# Tuning a nanobody against a TrkA-N domain protein

The target was a TrkA-N domain-containing protein from Eubacteriales, and the sequence used may represent a single domain of it. The site was a mostly helical surface that mixed charged and hydrophobic side chains.

Target sequence: MWNRRKTVIIAGCSRFGASLAGEVSEHGNNVIVVEKDGGAFRKLPANFSGFQIVGNVLDPDVLEEAGIWKASVVVAATNDDNVNCMLAQMARRIYDVEEVFVRLNDTDKEHLIGGLNIRAIYPARLSVEKFWELSSTVL

Starting nanobody (VHH) sequence: QLQLVESGGGLVQAGGSMRLSCAASRNIGNYVMGWHRQAPGKQRELVAKIRKSGTYYADSVKGRFTISRDNTKNTVYLQMNSLKVEDTAVYYCAAISLTGLQRYWGQGTQVTVSS

Here is the predicted structure of the unmutated complex.
Amino acid sequence: MWNRRKTVIIAGCSRFGASLAGEVSEHGNNVIVVEKDGGAFRKLPANFSGFQIVGNVLDPDVLEEAGIWKASVVVAATNDDNVNCMLAQMARRIYDVEEVFVRLNDTDKEHLIGGLNIRAIYPARLSVEKFWELSSTVL
Amino acid sequence: QLQLVESGGGLVQAGGSMRLSCAASRNIGNYVMGWHRQAPGKQRELVAKIRKSGTYYADSVKGRFTISRDNTKNTVYLQMNSLKVEDTAVYYCAAISLTGLQRYWGQGTQVTVSS
Repeated sequence: MWNRRKTVIIAGCSRFGASLAGEVSEHGNNVIVVEKDGGAFRKLPANFSGFQIVGNVLDPDVLEEAGIWKASVVVAATNDDNVNCMLAQMARRIYDVEEVFVRLNDTDKEHLIGGLNIRAIYPARLSVEKFWELSSTVL
Repeated sequence: QLQLVESGGGLVQAGGSMRLSCAASRNIGNYVMGWHRQAPGKQRELVAKIRKSGTYYADSVKGRFTISRDNTKNTVYLQMNSLKVEDTAVYYCAAISLTGLQRYWGQGTQVTVSS
């Protein structure tokens, strides 16, 4: 059964984080974007209808202000794999968030989230897969 | 090592109230404190958690249970109101470190709710 409105925390207002925030909020969810650099919120698209919190994504006070105690979803979407892994582990182990996603550029970090039911998104791998798909008539 | 000792459990009639206490062996400011419970034949489940003033409650206890803490006594409380037979369980105090993510458990206290 779908819950009509979920609380979704997107940690990091990267290009990925900002685009995701727009899409998730447009689908009717309560989206909170956490980012230490307030200028990064310029990346948020016009269809974003959620909230913005300036702060360190690893600060428990900031996460709790963002509503992590009641969040259904946490997405670790900074550009820093180590920050993303630590946040994902906090979300699972401390806050028991049901659905935790992590952006990882480096597949060598996968072991840090093993056994925690955390789902990884690998932008570089996806991009390479698309290159091979598009180039299949040439290479 | 953090040590946790629960107290306050016992027998209570349905609709009644009971307060559990959890005394910690050291300052609890760097921990997320909580209560879990385990009914016979069931898995241990989260009941409530607290850090500073922020709290979380399982849906099954919202509005009936209140978690609180007293930093001067390094003690966490669970006030349980409008108790139901389904609340019968062993209640465990739990702590998780913010720096190491290490979890600690107390030995548990029995709560029995009779009809």

Residues are numbered sequentially along each chain, not by an antibody scheme. Nothing was measured at the bench, and all structures and outcomes here were computed predictions.

In the starting model, the nanobody's CDR2 faced target residues Pro60, Asp61, Glu64, Trp69, Ile94 and Asp96. CDR3 lay against the helix carrying target Met86, Gln89, Arg93 and Ile94 and also reached Pro60, while Val32 of CDR1 touched target Trp69 and Ile94. Each candidate made one change to the best design so far, called the parent, and was compared with it.

## CDR3 away from the contact surface

The first candidate carried Gly100Asn, at a CDR3 position where the glycine had no consistent contact with the target. It was predicted to bind more tightly and became the parent. The asparagine found no lasting partner either, so the contacts did not explain the gain. Replacing a flexible glycine may have steadied the loop, but that is only an inference.

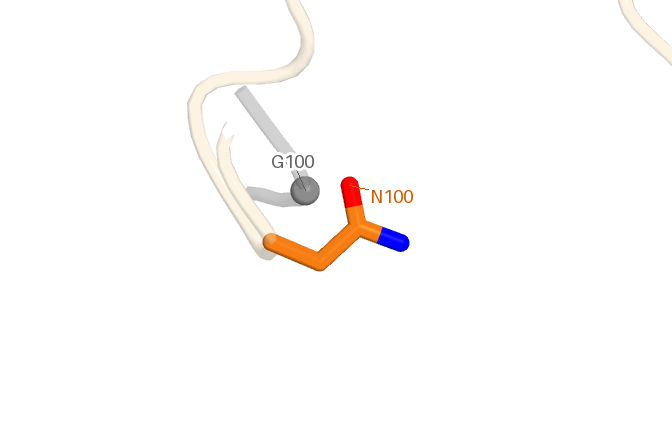
Gly100Asn, with no target residue near enough to draw; close-ups show the old side chain in gray, the new one in orange and any target residues in blue. Here and below, any dashes link polar atoms that lie close in one sampled model; the text follows the consensus of the predictions, so the two can differ.

## CDR2, target Trp69 and the nearby acids

Tyr56Gly removed a CDR2 ring that had rested against target Trp69. The modelled interaction stayed about as strong, and the parent was kept. Glycine hardly reached the tryptophan, which suggested that the tyrosine's packing had been worth little. Two aromatic rings can sit together in a model without contributing much.

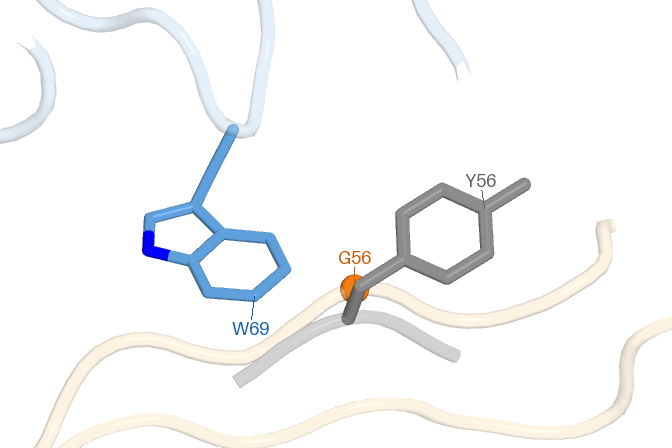
Tyr56Gly beside target Trp69.

Arg51Glu reversed the charge of a CDR2 residue that had formed salt bridges with target Asp61 and Glu64 while lying against Pro60 and Glu64. The result was a large predicted loss, and the change was dropped. The nanobody could not be placed reliably on the target, so there were no new contacts to interpret. A likely cause was that glutamate gave up both salt bridges and brought a negative charge toward two others.

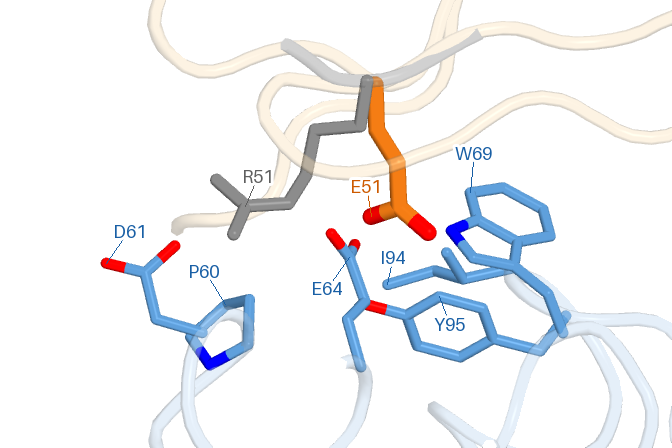
Arg51Glu laid onto the parent's pose, with target Pro60, Asp61, Glu64, Trp69, Ile94 and Tyr95.

Tyr56Arg returned to the tyrosine whose only partner had been target Trp69. This candidate was predicted to bind better, so Arg56 joined Asn100 in the parent. The arginine lay against target Trp69 and Asp96 and made hydrogen bonds to the backbone of Trp69, Tyr95 and Asp96. Arginine combines a long stalk, which can rest on a ring, with a tip rich in hydrogen bond donors. The gain probably came from that tip reaching backbone carbonyls that the tyrosine had left unused.

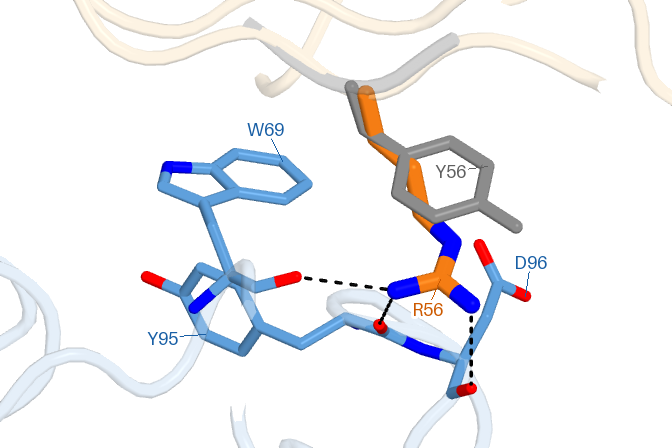
Tyr56Arg with target Trp69, Tyr95 and Asp96.

Arg56Trp then exchanged that arginine, with its packing and backbone hydrogen bonds, for the largest aromatic side chain. The modelled interaction got weaker, and Arg56 stayed. Tryptophan kept only the contact with target Trp69. Taken with the tyrosine and glycine results, this implied that the position rewarded polar bonding more than simply covering the target's ring.

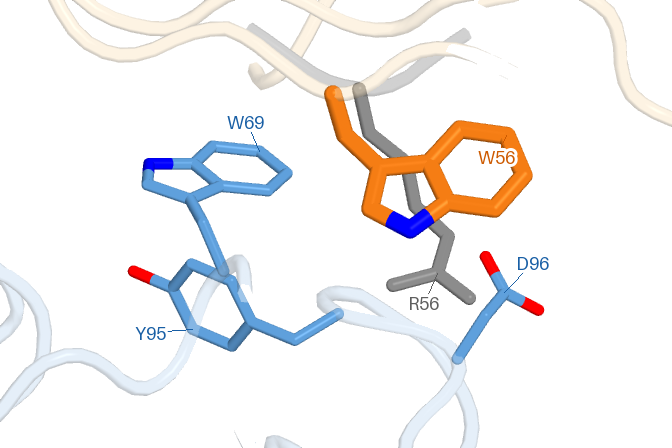
Arg56Trp next to target Trp69, Tyr95 and Asp96.

## CDR3 along the target's Arg93 helix

Leu101Ile altered a CDR3 leucine that had nestled among target Met86, Gln89, Arg93 and Ile94, with a backbone hydrogen bond to Arg93. The candidate was predicted to bind more weakly and was set aside. Isoleucine touched the same residues and added target Met90, but the hydrogen bond was gone. Because isoleucine branches at the beta carbon, right beside the main chain, it may have suited the local loop shape less well despite having the same size and greasiness.

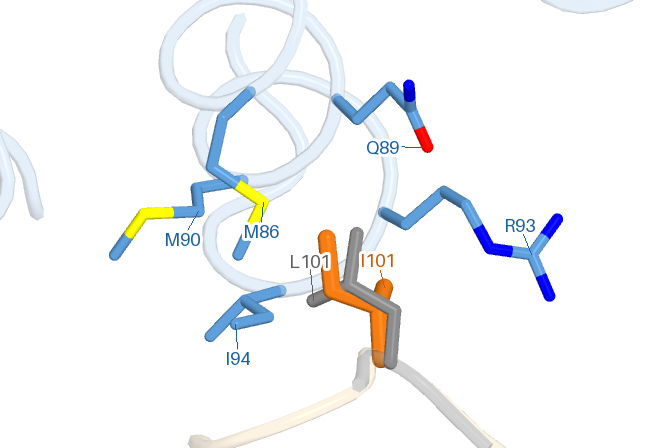
Leu101Ile among target Met86, Gln89, Met90, Arg93 and Ile94.

Arg103Glu reversed a charge in CDR3. The nanobody's arginine had hydrogen-bonded to the backbone of target Arg93 in the starting model, but only grazed that residue in the current parent. The change brought a predicted gain and was carried forward with Asn100 and Arg56. Glu103 formed a salt bridge with target Arg93, while the nanobody's Leu101 stopped packing against that arginine. Turning two neighbouring positive charges into a complementary pair apparently outweighed the lost packing.

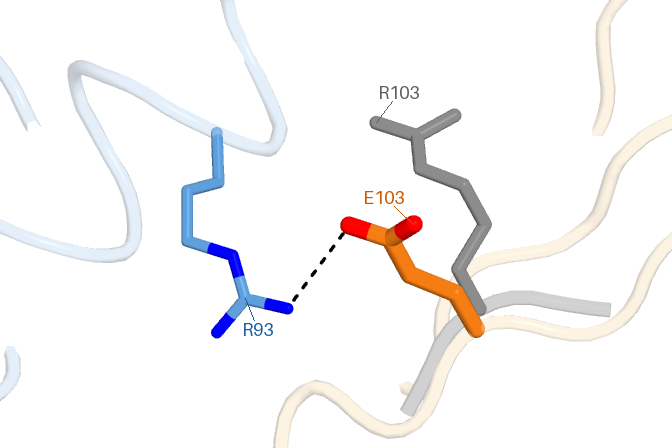
Arg103Glu facing target Arg93.

Leu101Phe placed a ring where leucine now contacted target Met86, Gln89, Met90 and Ile94 and still made its backbone hydrogen bond to Arg93. Predicted binding was essentially unchanged, so leucine remained. Phenylalanine packed against all of those residues, including Arg93, and the nanobody's Leu98 picked up target Ile94. However, both the backbone hydrogen bond and the Glu103 salt bridge disappeared. There seemed to be room for a larger hydrophobe, with the extra packing perhaps offsetting the polar losses.

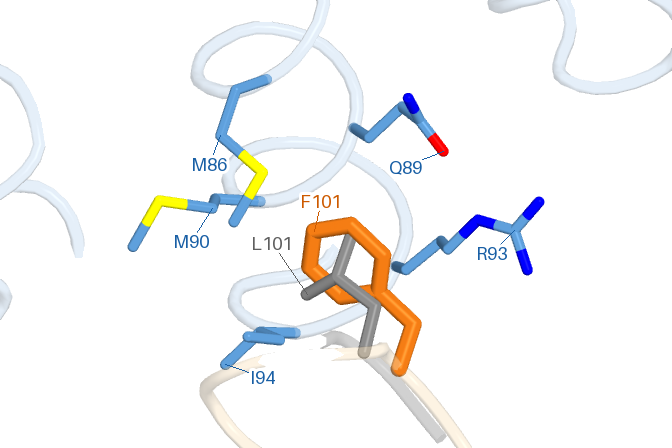
Leu101Phe against target Met86, Gln89, Met90, Arg93 and Ile94.

Ser97Pro changed a CDR3 serine that had only brushed target Ile94. This candidate was predicted to bind far worse and went no further. Proline made no persistent target contact, and a new contact between the nanobody's Leu46 and target Asp96 did not account for the loss. Proline restricts the backbone and lacks an amide hydrogen, so it may have distorted the stretch that presented the nanobody's Ile96 and Leu98 to the target.

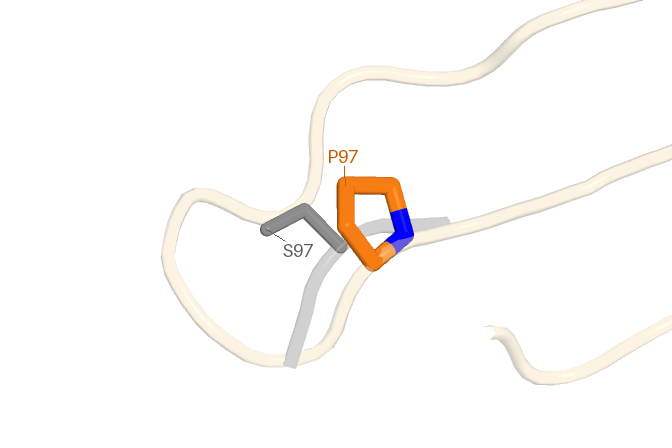
Ser97Pro, with no target residue close enough to be shown.

## Around the CDR2 turn

Gly54Trp added a bulky side chain where glycine had made only glancing contact with target Trp69. There was no clear predicted gain or loss, and the parent stood. The new tryptophan leaned on target Trp69 and Lys70. Elsewhere in the nanobody, Arg56 gained a salt bridge to target Asp96 and Leu98 reached target Ile94, while Lys49 lost a hydrogen bond to the backbone of target Arg93 and Arg51 came off target Pro60. These shifts may have roughly cancelled.

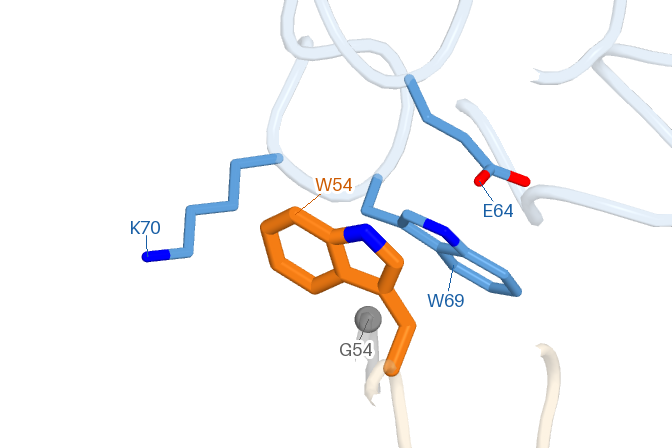
Gly54Trp near target Glu64, Trp69 and Lys70.

Arg51Asn put a short, neutral amide in place of the arginine that bridged target Asp61 and Glu64 and touched Pro60. The modelled interaction became much weaker, and arginine was retained. As with glutamate, no trustworthy arrangement of the complex emerged. Since asparagine carries no negative charge, repulsion could not be the whole story at this position. Losing the arginine's reach and positive charge was probably damaging enough.

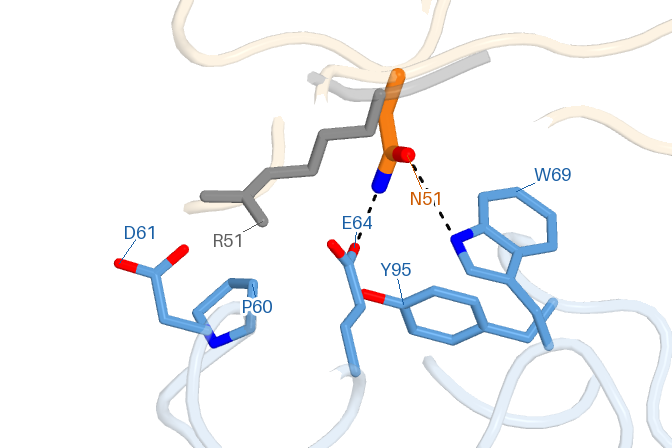
Arg51Asn with target Pro60, Asp61, Glu64, Trp69 and Tyr95.

Next door, Lys52Trp replaced a lysine that had its own salt bridge to target Asp61. A predicted loss followed, so Lys52 stayed. Tryptophan scarcely met the aspartate and found no other partner. The likely reading was that a useful charge pair had been surrendered with no packing in return.

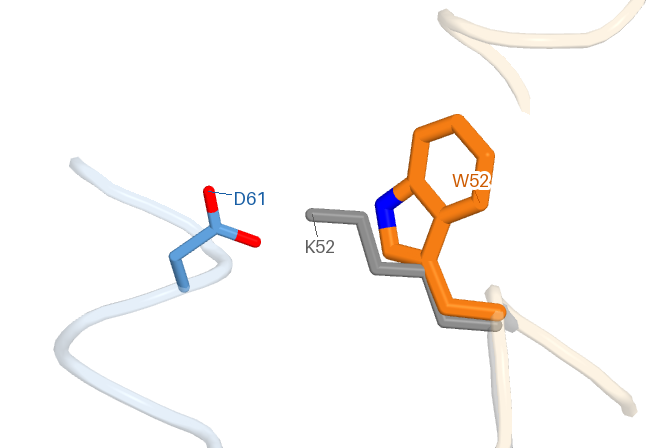
Lys52Trp beside target Asp61.

Gly54Leu revisited the glycine at the edge of target Trp69. The nanobody was predicted to bind more weakly, and the change was not kept. Leucine made contact with target Glu64 and Trp69. Size alone was a poor explanation, because tryptophan had been tolerated here. Leucine may instead have crowded Glu64, a partner of the nanobody's Arg51, with nonpolar surface, whereas tryptophan had settled toward target Lys70.

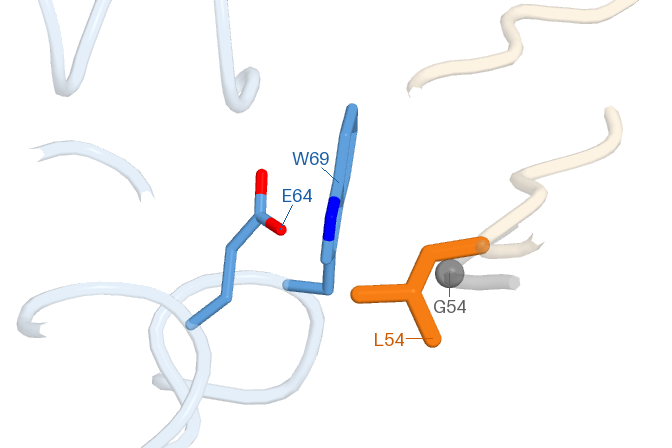
Gly54Leu next to target Glu64 and Trp69.

## The methionine patch and the acidic pair

Leu101Thr brought a smaller, polar residue to the leucine's seat on target Met86, Gln89, Met90 and Ile94, where it also had a backbone hydrogen bond to Arg93. The predicted loss was large, leaving the parent as it was. Threonine touched target Gln89, Met90, Arg93 and Ile94 and hydrogen-bonded to Arg93, but no longer reached Met86. It shares isoleucine's beta branch and offers less nonpolar surface, which could explain why it fared badly where leucine and phenylalanine were comparable.

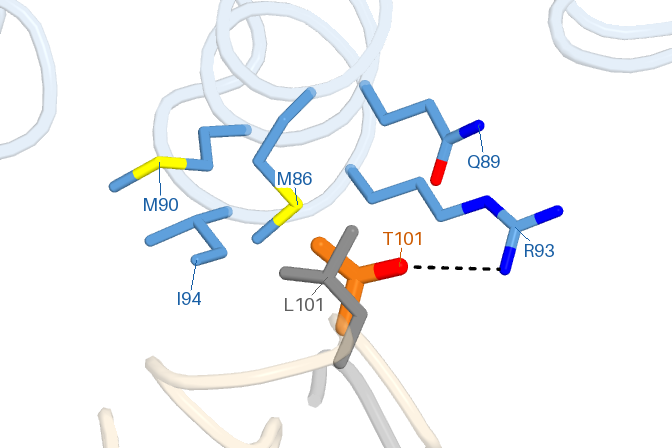
Leu101Thr among target Met86, Gln89, Met90, Arg93 and Ile94.

Arg51Thr shortened the CDR2 side chain that had rested on target Pro60 and paired with Asp61 and Glu64. The candidate was predicted to bind much more weakly and was discarded. Threonine touched and hydrogen-bonded to Glu64 alone. The nanobody's Ser53 gained hydrogen bonds to both acids, and its Gly54 backbone bonded to Glu64. Meanwhile, Arg56 lost its bond to the backbone of target Trp69, and Leu101 lost contact with target Ile94. Neutral hydrogen bonds apparently could not replace the salt bridges, and the rearrangement may have loosened other parts of the interface.

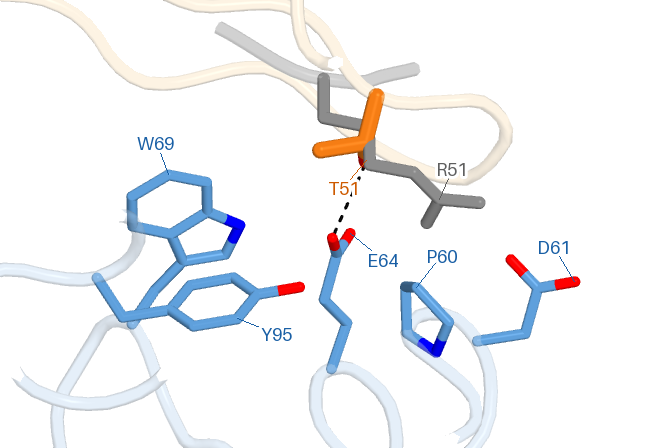
Arg51Thr with target Pro60, Asp61, Glu64, Trp69 and Tyr95.

## The whole interface

The best design overall was Tyr56Arg/Gly100Asn/Arg103Glu. It was predicted to bind far better than the starting nanobody, although its interface was modelled with only moderate confidence.

Final sequence: QLQLVESGGGLVQAGGSMRLSCAASRNIGNYVMGWHRQAPGKQRELVAKIRKSGTRYADSVKGRFTISRDNTKNTVYLQMNSLKVEDTAVYYCAAISLTNLQEYWGQGTQVTVSS

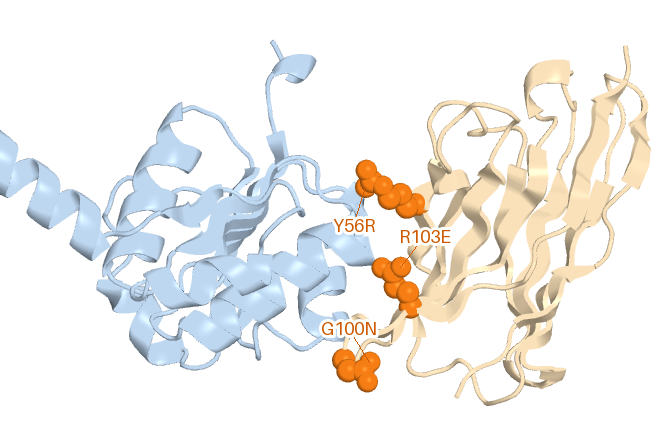
The final complex, with the target in pale blue, the nanobody in pale orange and the side chains of Tyr56Arg/Gly100Asn/Arg103Glu as orange spheres.

The predictions favored a positively charged CDR2. Its clearest requirement was Arg51, spanning target Asp61 and Glu64, with support from Lys52. Arginine at 56 supplied hydrogen bonds to the target backbone at Trp69 and Asp96. Lys49 also paired with target Asp96, although, like the hydrophobic contacts from the nanobody's Val32, Ile96 and Leu98, it was never varied.

In CDR3, the predictions favored a sizeable hydrophobe without a beta branch at 101, against target Met86, Met90 and Ile94. They also preferred glutamate at 103, opposite target Arg93, and asparagine over glycine at 100. The changes they argued against were shorter neutral or acidic residues at 51, tryptophan in place of Lys52 or Arg56, leucine at 54, proline at 97, and isoleucine or threonine at 101.